Nanobody mutations at the surface of a Marinovum algicola nuclease

The starting design is a 118-residue nanobody that sits against a largely helical patch of a nuclease from Marinovum algicola, using all three CDRs and some framework. Every structure and outcome here is computed, and none has been checked by experiment.

Target sequence: MNARKTILMTALTLCAGLPVAAAETLRGEIWAYVHPDDGYAEALDSVRVADQRVRLANIDNVQMSDRDARRALRAIDNSIGGKPAVCRITHIDGKGRLNGTCKIGQWDVGDILVKAGYAFHR

Starting nanobody: QVKLEESGGGLVQAGGSLRLSCAASGRTFRLLTFGWFRQTPGKERELVAAIVPDDGRAHYADSVKGRFTISRDNAKSTVYLQMNSLKPEDTAVYYCAAFLLSKLTDYWGPGTQVTVSS

Computed backbone of the complex, before any changes:
Amino acid sequence: MNARKTILMTALTLCAGLPVAAAETLRGEIWAYVHPDDGYAEALDSVRVADQRVRLANIDNVQMSDRDARRALRAIDNSIGGKPAVCRITHIDGKGRLNGTCKIGQWDVGDILVKAGYAFHR
Amino acid sequence: QVKLEESGGGLVQAGGSLRLSCAASGRTFRLLTFGWFRQTPGKERELVAAIVPDDGRAHYADSVKGRFTISRDNAKSTVYLQMNSLKPEDTAVYYCAAFLLSKLTDYWGPGTQVTVSS
């Protein structure tokens, strides 16, 4: 999987200090993001595609209890989980997380989450 | 297959209250997320409040928290938006929307005008 990240970088002729200048595209089945080190409420702004967390840059998560967030993540997985998605990565944030937008067919996933009541547009 | 019709809009003075209603038809009411969106001319629609299926958890935009309350009555197939402490900035066309997450399908009402005079 390193080859995809390497292909998207613009200054690959020098190893040290290479900038991340090109958008990376991830393709794969989409799933709710769940990780042992993250709370369920923190996970609501993200999805998993190609075994990578993608934080959805066009939304802010709704504040809710971890119990309600767990129910929301289950509903997302039961409804859109496993569908083919395409994510365009726009940047890596200060916590090292991939940020971008994702689509299922013509639907933006951030829009889906907003319409489902789990997020607000940024 | 799902039809939505808003009512309760109108003219109200700042500080006043209005209650919007959204009557929904169709057999899938309990499976739907309902949201109230609002739109002013020249701007995109924004989500104001949403209420998820089943236990009816509600979520609000920061601009309306503490002033607006969304609720649903599954027996009457109706969704409400209680709007208190209205401000001129709340002036917009308010749309009831429903979303069926499992089929990625949305439904929209025709909208109702809310005008808050100062």

Residues are numbered sequentially along each chain, not by an antibody scheme. In CDR3, the binder's F99, L101 and L104 cover a mostly hydrophobic surface that includes target A75, W107, I112 and A116, while its D106 pairs with target K115. T33 of CDR1 also meets target A116. CDR2 runs past the target's charged D68 and R71 to its V62, M64 and F120, and framework residues L47 and A61 also rest on target F120. Each round mutates the parent sequence, meaning the best design so far.

Round 1 tests L104T in CDR3. The leucine lies against target W107 and I112, and its backbone hydrogen-bonds to that tryptophan. The result is a large predicted loss. No reliable binding pose emerges, so any reason is an inference, but threonine is probably too short and polar to cover this surface.

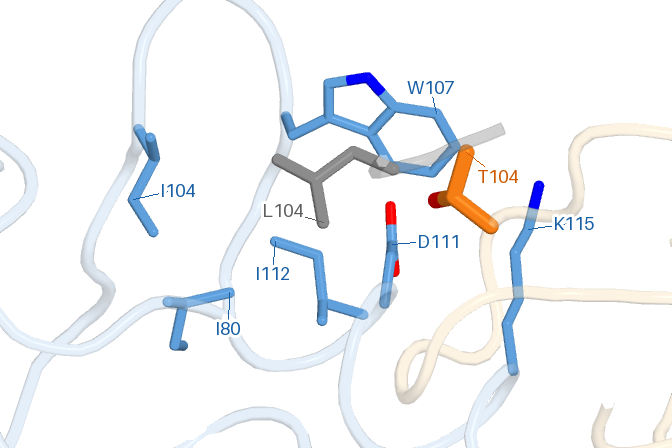
L104T overlaid on the parent pose near target W107 and I112, with the old side chain gray, the new one orange and target residues blue. Only one of the repeated predictions is pictured each time, with dashes for its possible hydrogen bonds; the discussion ignores those that don't recur across predictions.

Round 2 replaces the same leucine, next to target W107 and I112, by L104P. This is computed to be strongly unfavorable, and the nanobody's placement becomes uncertain. Proline has less reach, lacks a backbone NH and restricts the loop, any of which could disturb the contact.

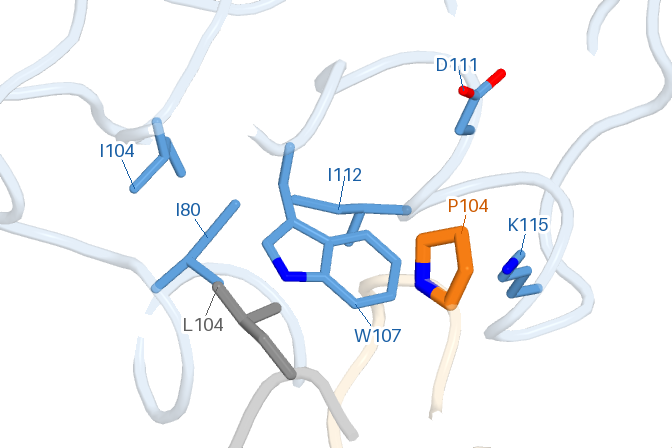
L104P overlaid on the parent pose near target I80, W107 and I112.

Round 3 makes D106N, at a CDR3 aspartate that touches target W107 and forms a salt bridge with target K115. It is predicted to impair binding severely. The new contacts cannot be assigned, but asparagine keeps the shape and removes the charge, which suggests that the salt bridge matters.

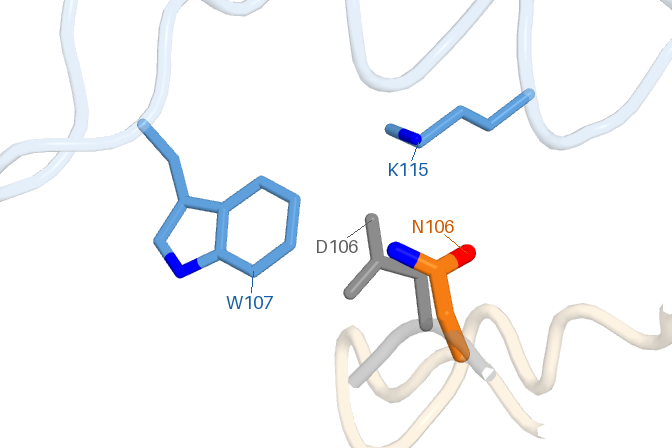
D106N with target W107 and K115.

Round 4 tries L101G in CDR3, where leucine contacts the target's helical residues A75, S79 and A116. The variant is expected to be a much weaker binder. It has no dependable pose; glycine presumably leaves a gap and makes the loop more flexible.

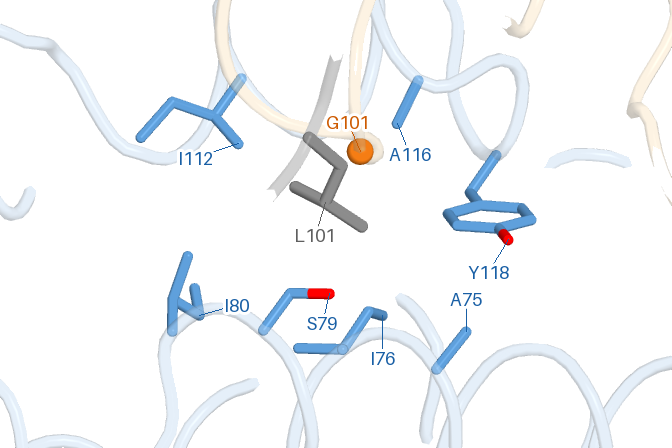
L101G placed on the parent pose beside target A75, S79 and A116.

Round 5 introduces F99Y. This CDR3 phenylalanine nestles among target W107, I112, K115 and A116. A large loss is predicted, with no trustworthy arrangement of the complex. The added hydroxyl may lack room or a hydrogen-bonding partner.

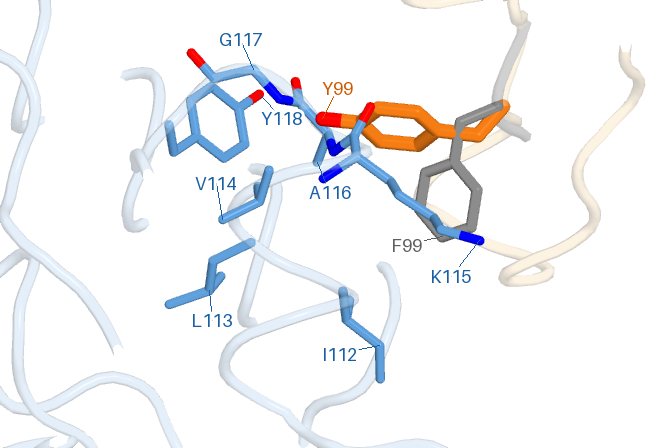
F99Y placed on the parent pose beside target I112, K115 and A116.

Round 6 exchanges that ring, with the same target neighbors, for an aliphatic side chain through F99L. The change is computed to be highly unfavorable. The binding geometry is unresolved, but hydrophobicity alone appears insufficient without the ring's size and flat shape.

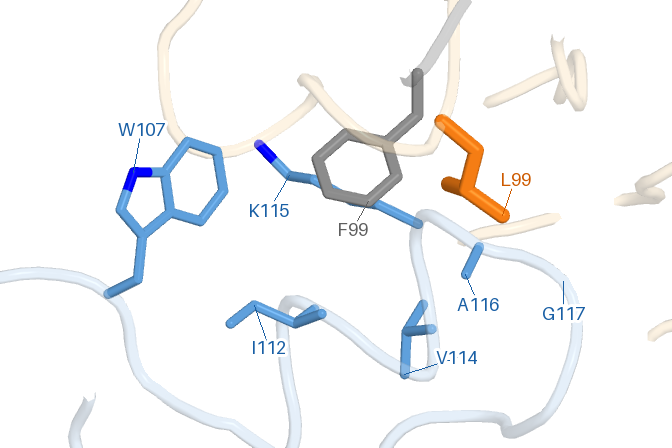
F99L superimposed on the parent pose among target W107, I112, K115 and A116.

Round 7 tests F99T, again replacing the ring that spans target W107 and A116. Predicted binding is far weaker, and no convincing pose is found. A small polar residue would probably leave much of that space empty.

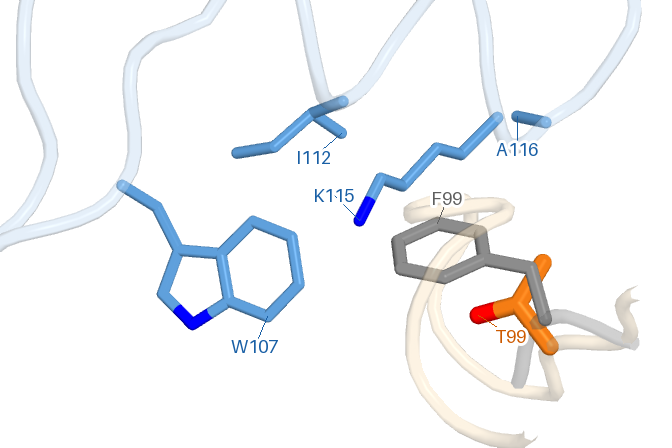
F99T superimposed on the parent pose among target W107, I112, K115 and A116.

Round 8, F99E, puts an acid where the phenylalanine touches target K115 and its nonpolar neighbors. This is predicted to impair binding greatly. The model does not settle on a complex; burying a charge plausibly costs more than pairing with the lysine could return.

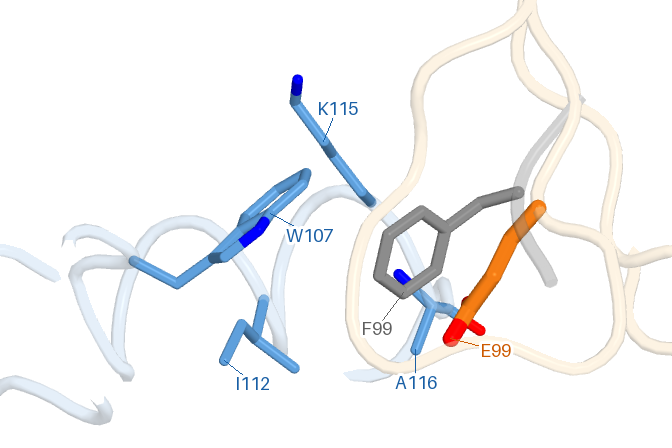
F99E set on the parent pose with target W107, I112, K115 and A116.

Round 9 uses D106E to lengthen the acid that lies by target W107 and pairs with target K115. The predicted loss is large, leaving no reliable contacts to inspect. Since the charge is retained, aspartate's shorter reach or its effect on loop shape seems to matter too.

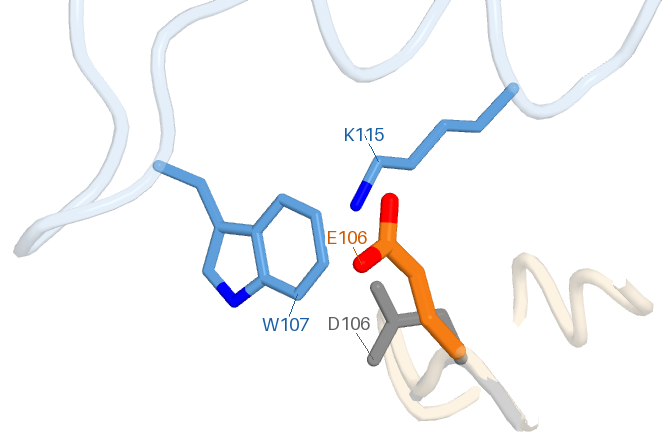
D106E set on the parent pose with target W107 and K115.

Round 10 makes T33M in CDR1. The threonine rests on target A116 and hydrogen-bonds to its backbone. A much weaker binder is expected, and its orientation is uncertain. Methionine lacks the hydroxyl and may be too long for such a close approach.

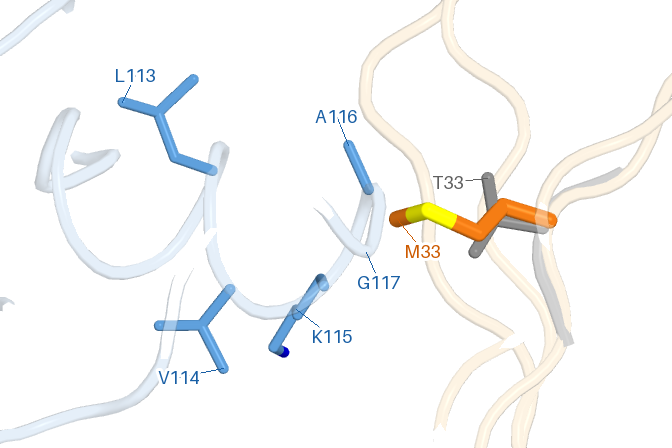
T33M overlaid on the parent pose near target K115, A116 and G117.

Round 11 tries F99V at the ring bordered by target W107, I112, K115 and A116. It is computed to be very unfavorable and yields no credible pose. Valine, though nonpolar, probably cannot span the surface that phenylalanine covers.

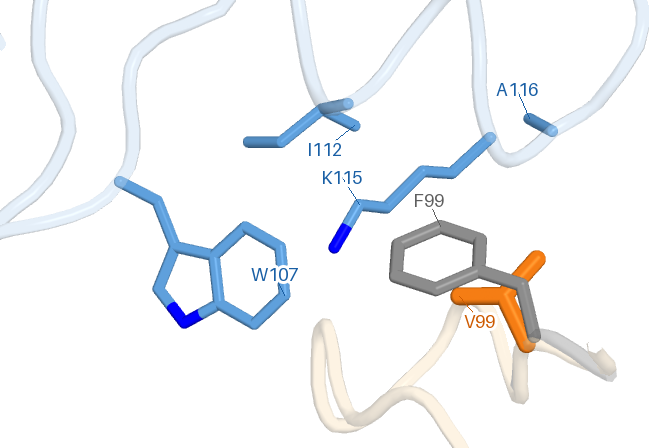
F99V overlaid on the parent pose near target W107, I112, K115 and A116.

Round 12 introduces H59Y in CDR2, where histidine fits against target V62, M64 and F120. The mutation is predicted to impair binding sharply. Without a well-defined complex the cause is unclear, though the larger ring may crowd this site.

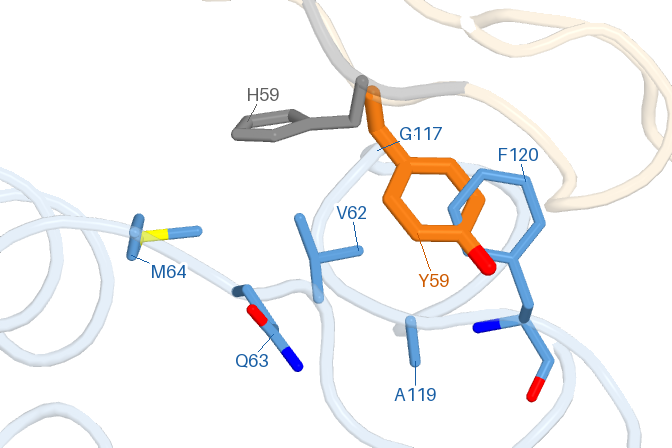
H59Y placed on the parent pose beside target V62, M64 and F120.

Round 13 applies D106T to the aspartate that contacts target W107 and K115. It brings a large predicted loss, and the nanobody cannot be placed with confidence. Threonine cannot form the salt bridge, consistent with this position needing both aspartate's charge and its geometry.

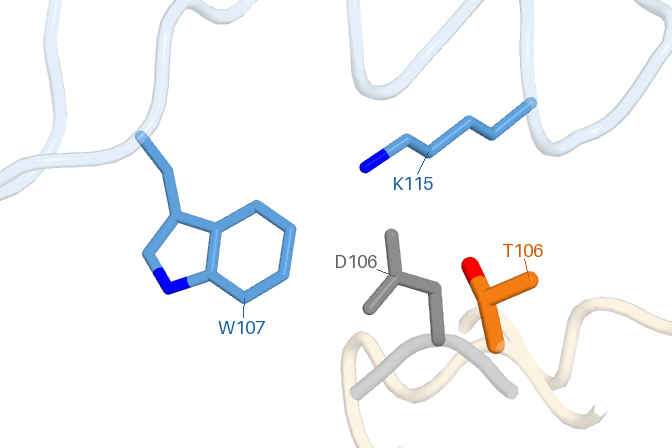
D106T with target W107 and K115.

Round 14 tests R57S in CDR2. The arginine lies against target D68 and forms a salt bridge with it, but also sits near the positive target R71. The mutation is computed to be favorable. Serine only grazes target D68, so relief of charge repulsion or crowding probably outweighs the lost ion pair. R57S joins the parent sequence.

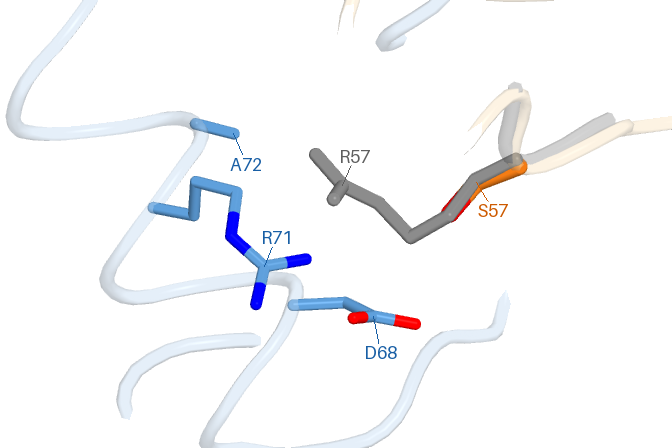
R57S with target D68, R71 and A72.

Round 15 adds V52L, also in CDR2. In the current parent sequence, the valine touches target loop residues G117 and Y118. The variant is expected to be a stronger binder. Leucine keeps both contacts and reaches target D68. Elsewhere, binder D55 gains a salt bridge with target R67, binder S57 a backbone hydrogen bond to target D68, and binder H59 a hydrogen bond to the backbone of target Q63, while binder L101 loses contact with target A116. The longer side chain may fill spare room and seat CDR2 more snugly. V52L is carried forward.

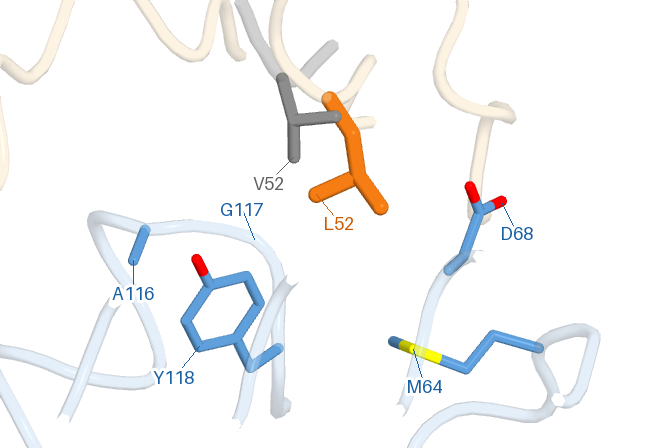
V52L with target D68, G117 and Y118.

Round 16 makes L104Y, at a CDR3 leucine that now lies against target I80, W107 and I112. The outcome is a large predicted loss. Tyrosine retains the first two contacts and hydrogen-bonds to the backbone of target S79, but no longer touches target I112. Binder L101 regains target A116, while binder F99 loses target W107. The bulkier ring seems to disrupt hydrophobic packing more than the new bond compensates, and the mutation is dropped.

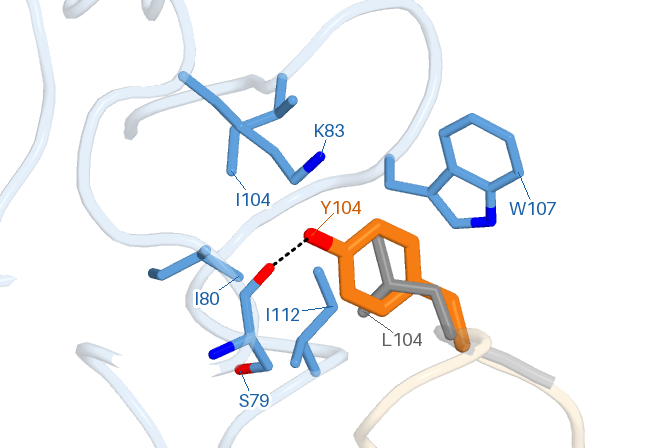
L104Y with target S79, I80, W107 and I112.

The best design overall is R57S+V52L, which has a confidently modelled interface and is expected to be a much stronger binder than the start.

Final nanobody: QVKLEESGGGLVQAGGSLRLSCAASGRTFRLLTFGWFRQTPGKERELVAAILPDDGSAHYADSVKGRFTISRDNAKSTVYLQMNSLKPEDTAVYYCAAFLLSKLTDYWGPGTQVTVSS

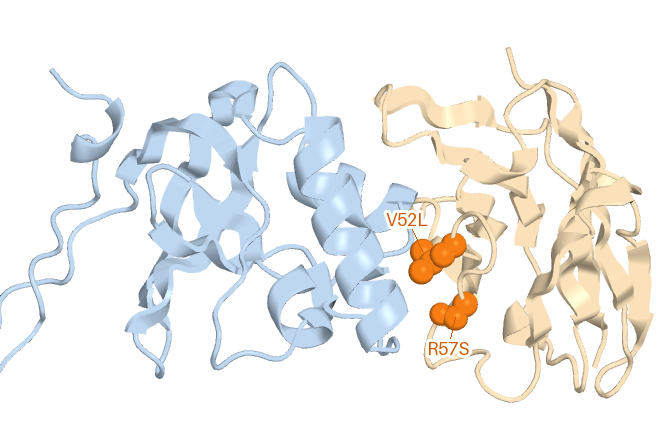
The whole final complex, with the target pale blue, the binder pale orange and the binder's L52 and S57 side chains as orange spheres.

For this target, the predictions favor a closely fitted hydrophobic CDR3: phenylalanine at binder position 99 and leucines at 101 and 104, covering target W107, I112 and the neighboring helical surface. Around that core they favor aspartate at binder 106 for target K115, threonine at 33 for the backbone of target A116, and histidine at 59 against target V62, M64 and F120. Every replacement tried at these positions gives a large predicted loss, even conservative ones, although positions 33, 59 and 101 each rest on a single substitution.

In CDR2, the predictions prefer leucine at 52 against target D68, G117 and Y118, and a small polar serine at 57, with the binder's unchanged D55 pairing with target R67 and R71. They argue against placing a long positive side chain beside target R71, altering the charge or length of the binder's D106, and shrinking, enlarging or adding polarity to the CDR3 core.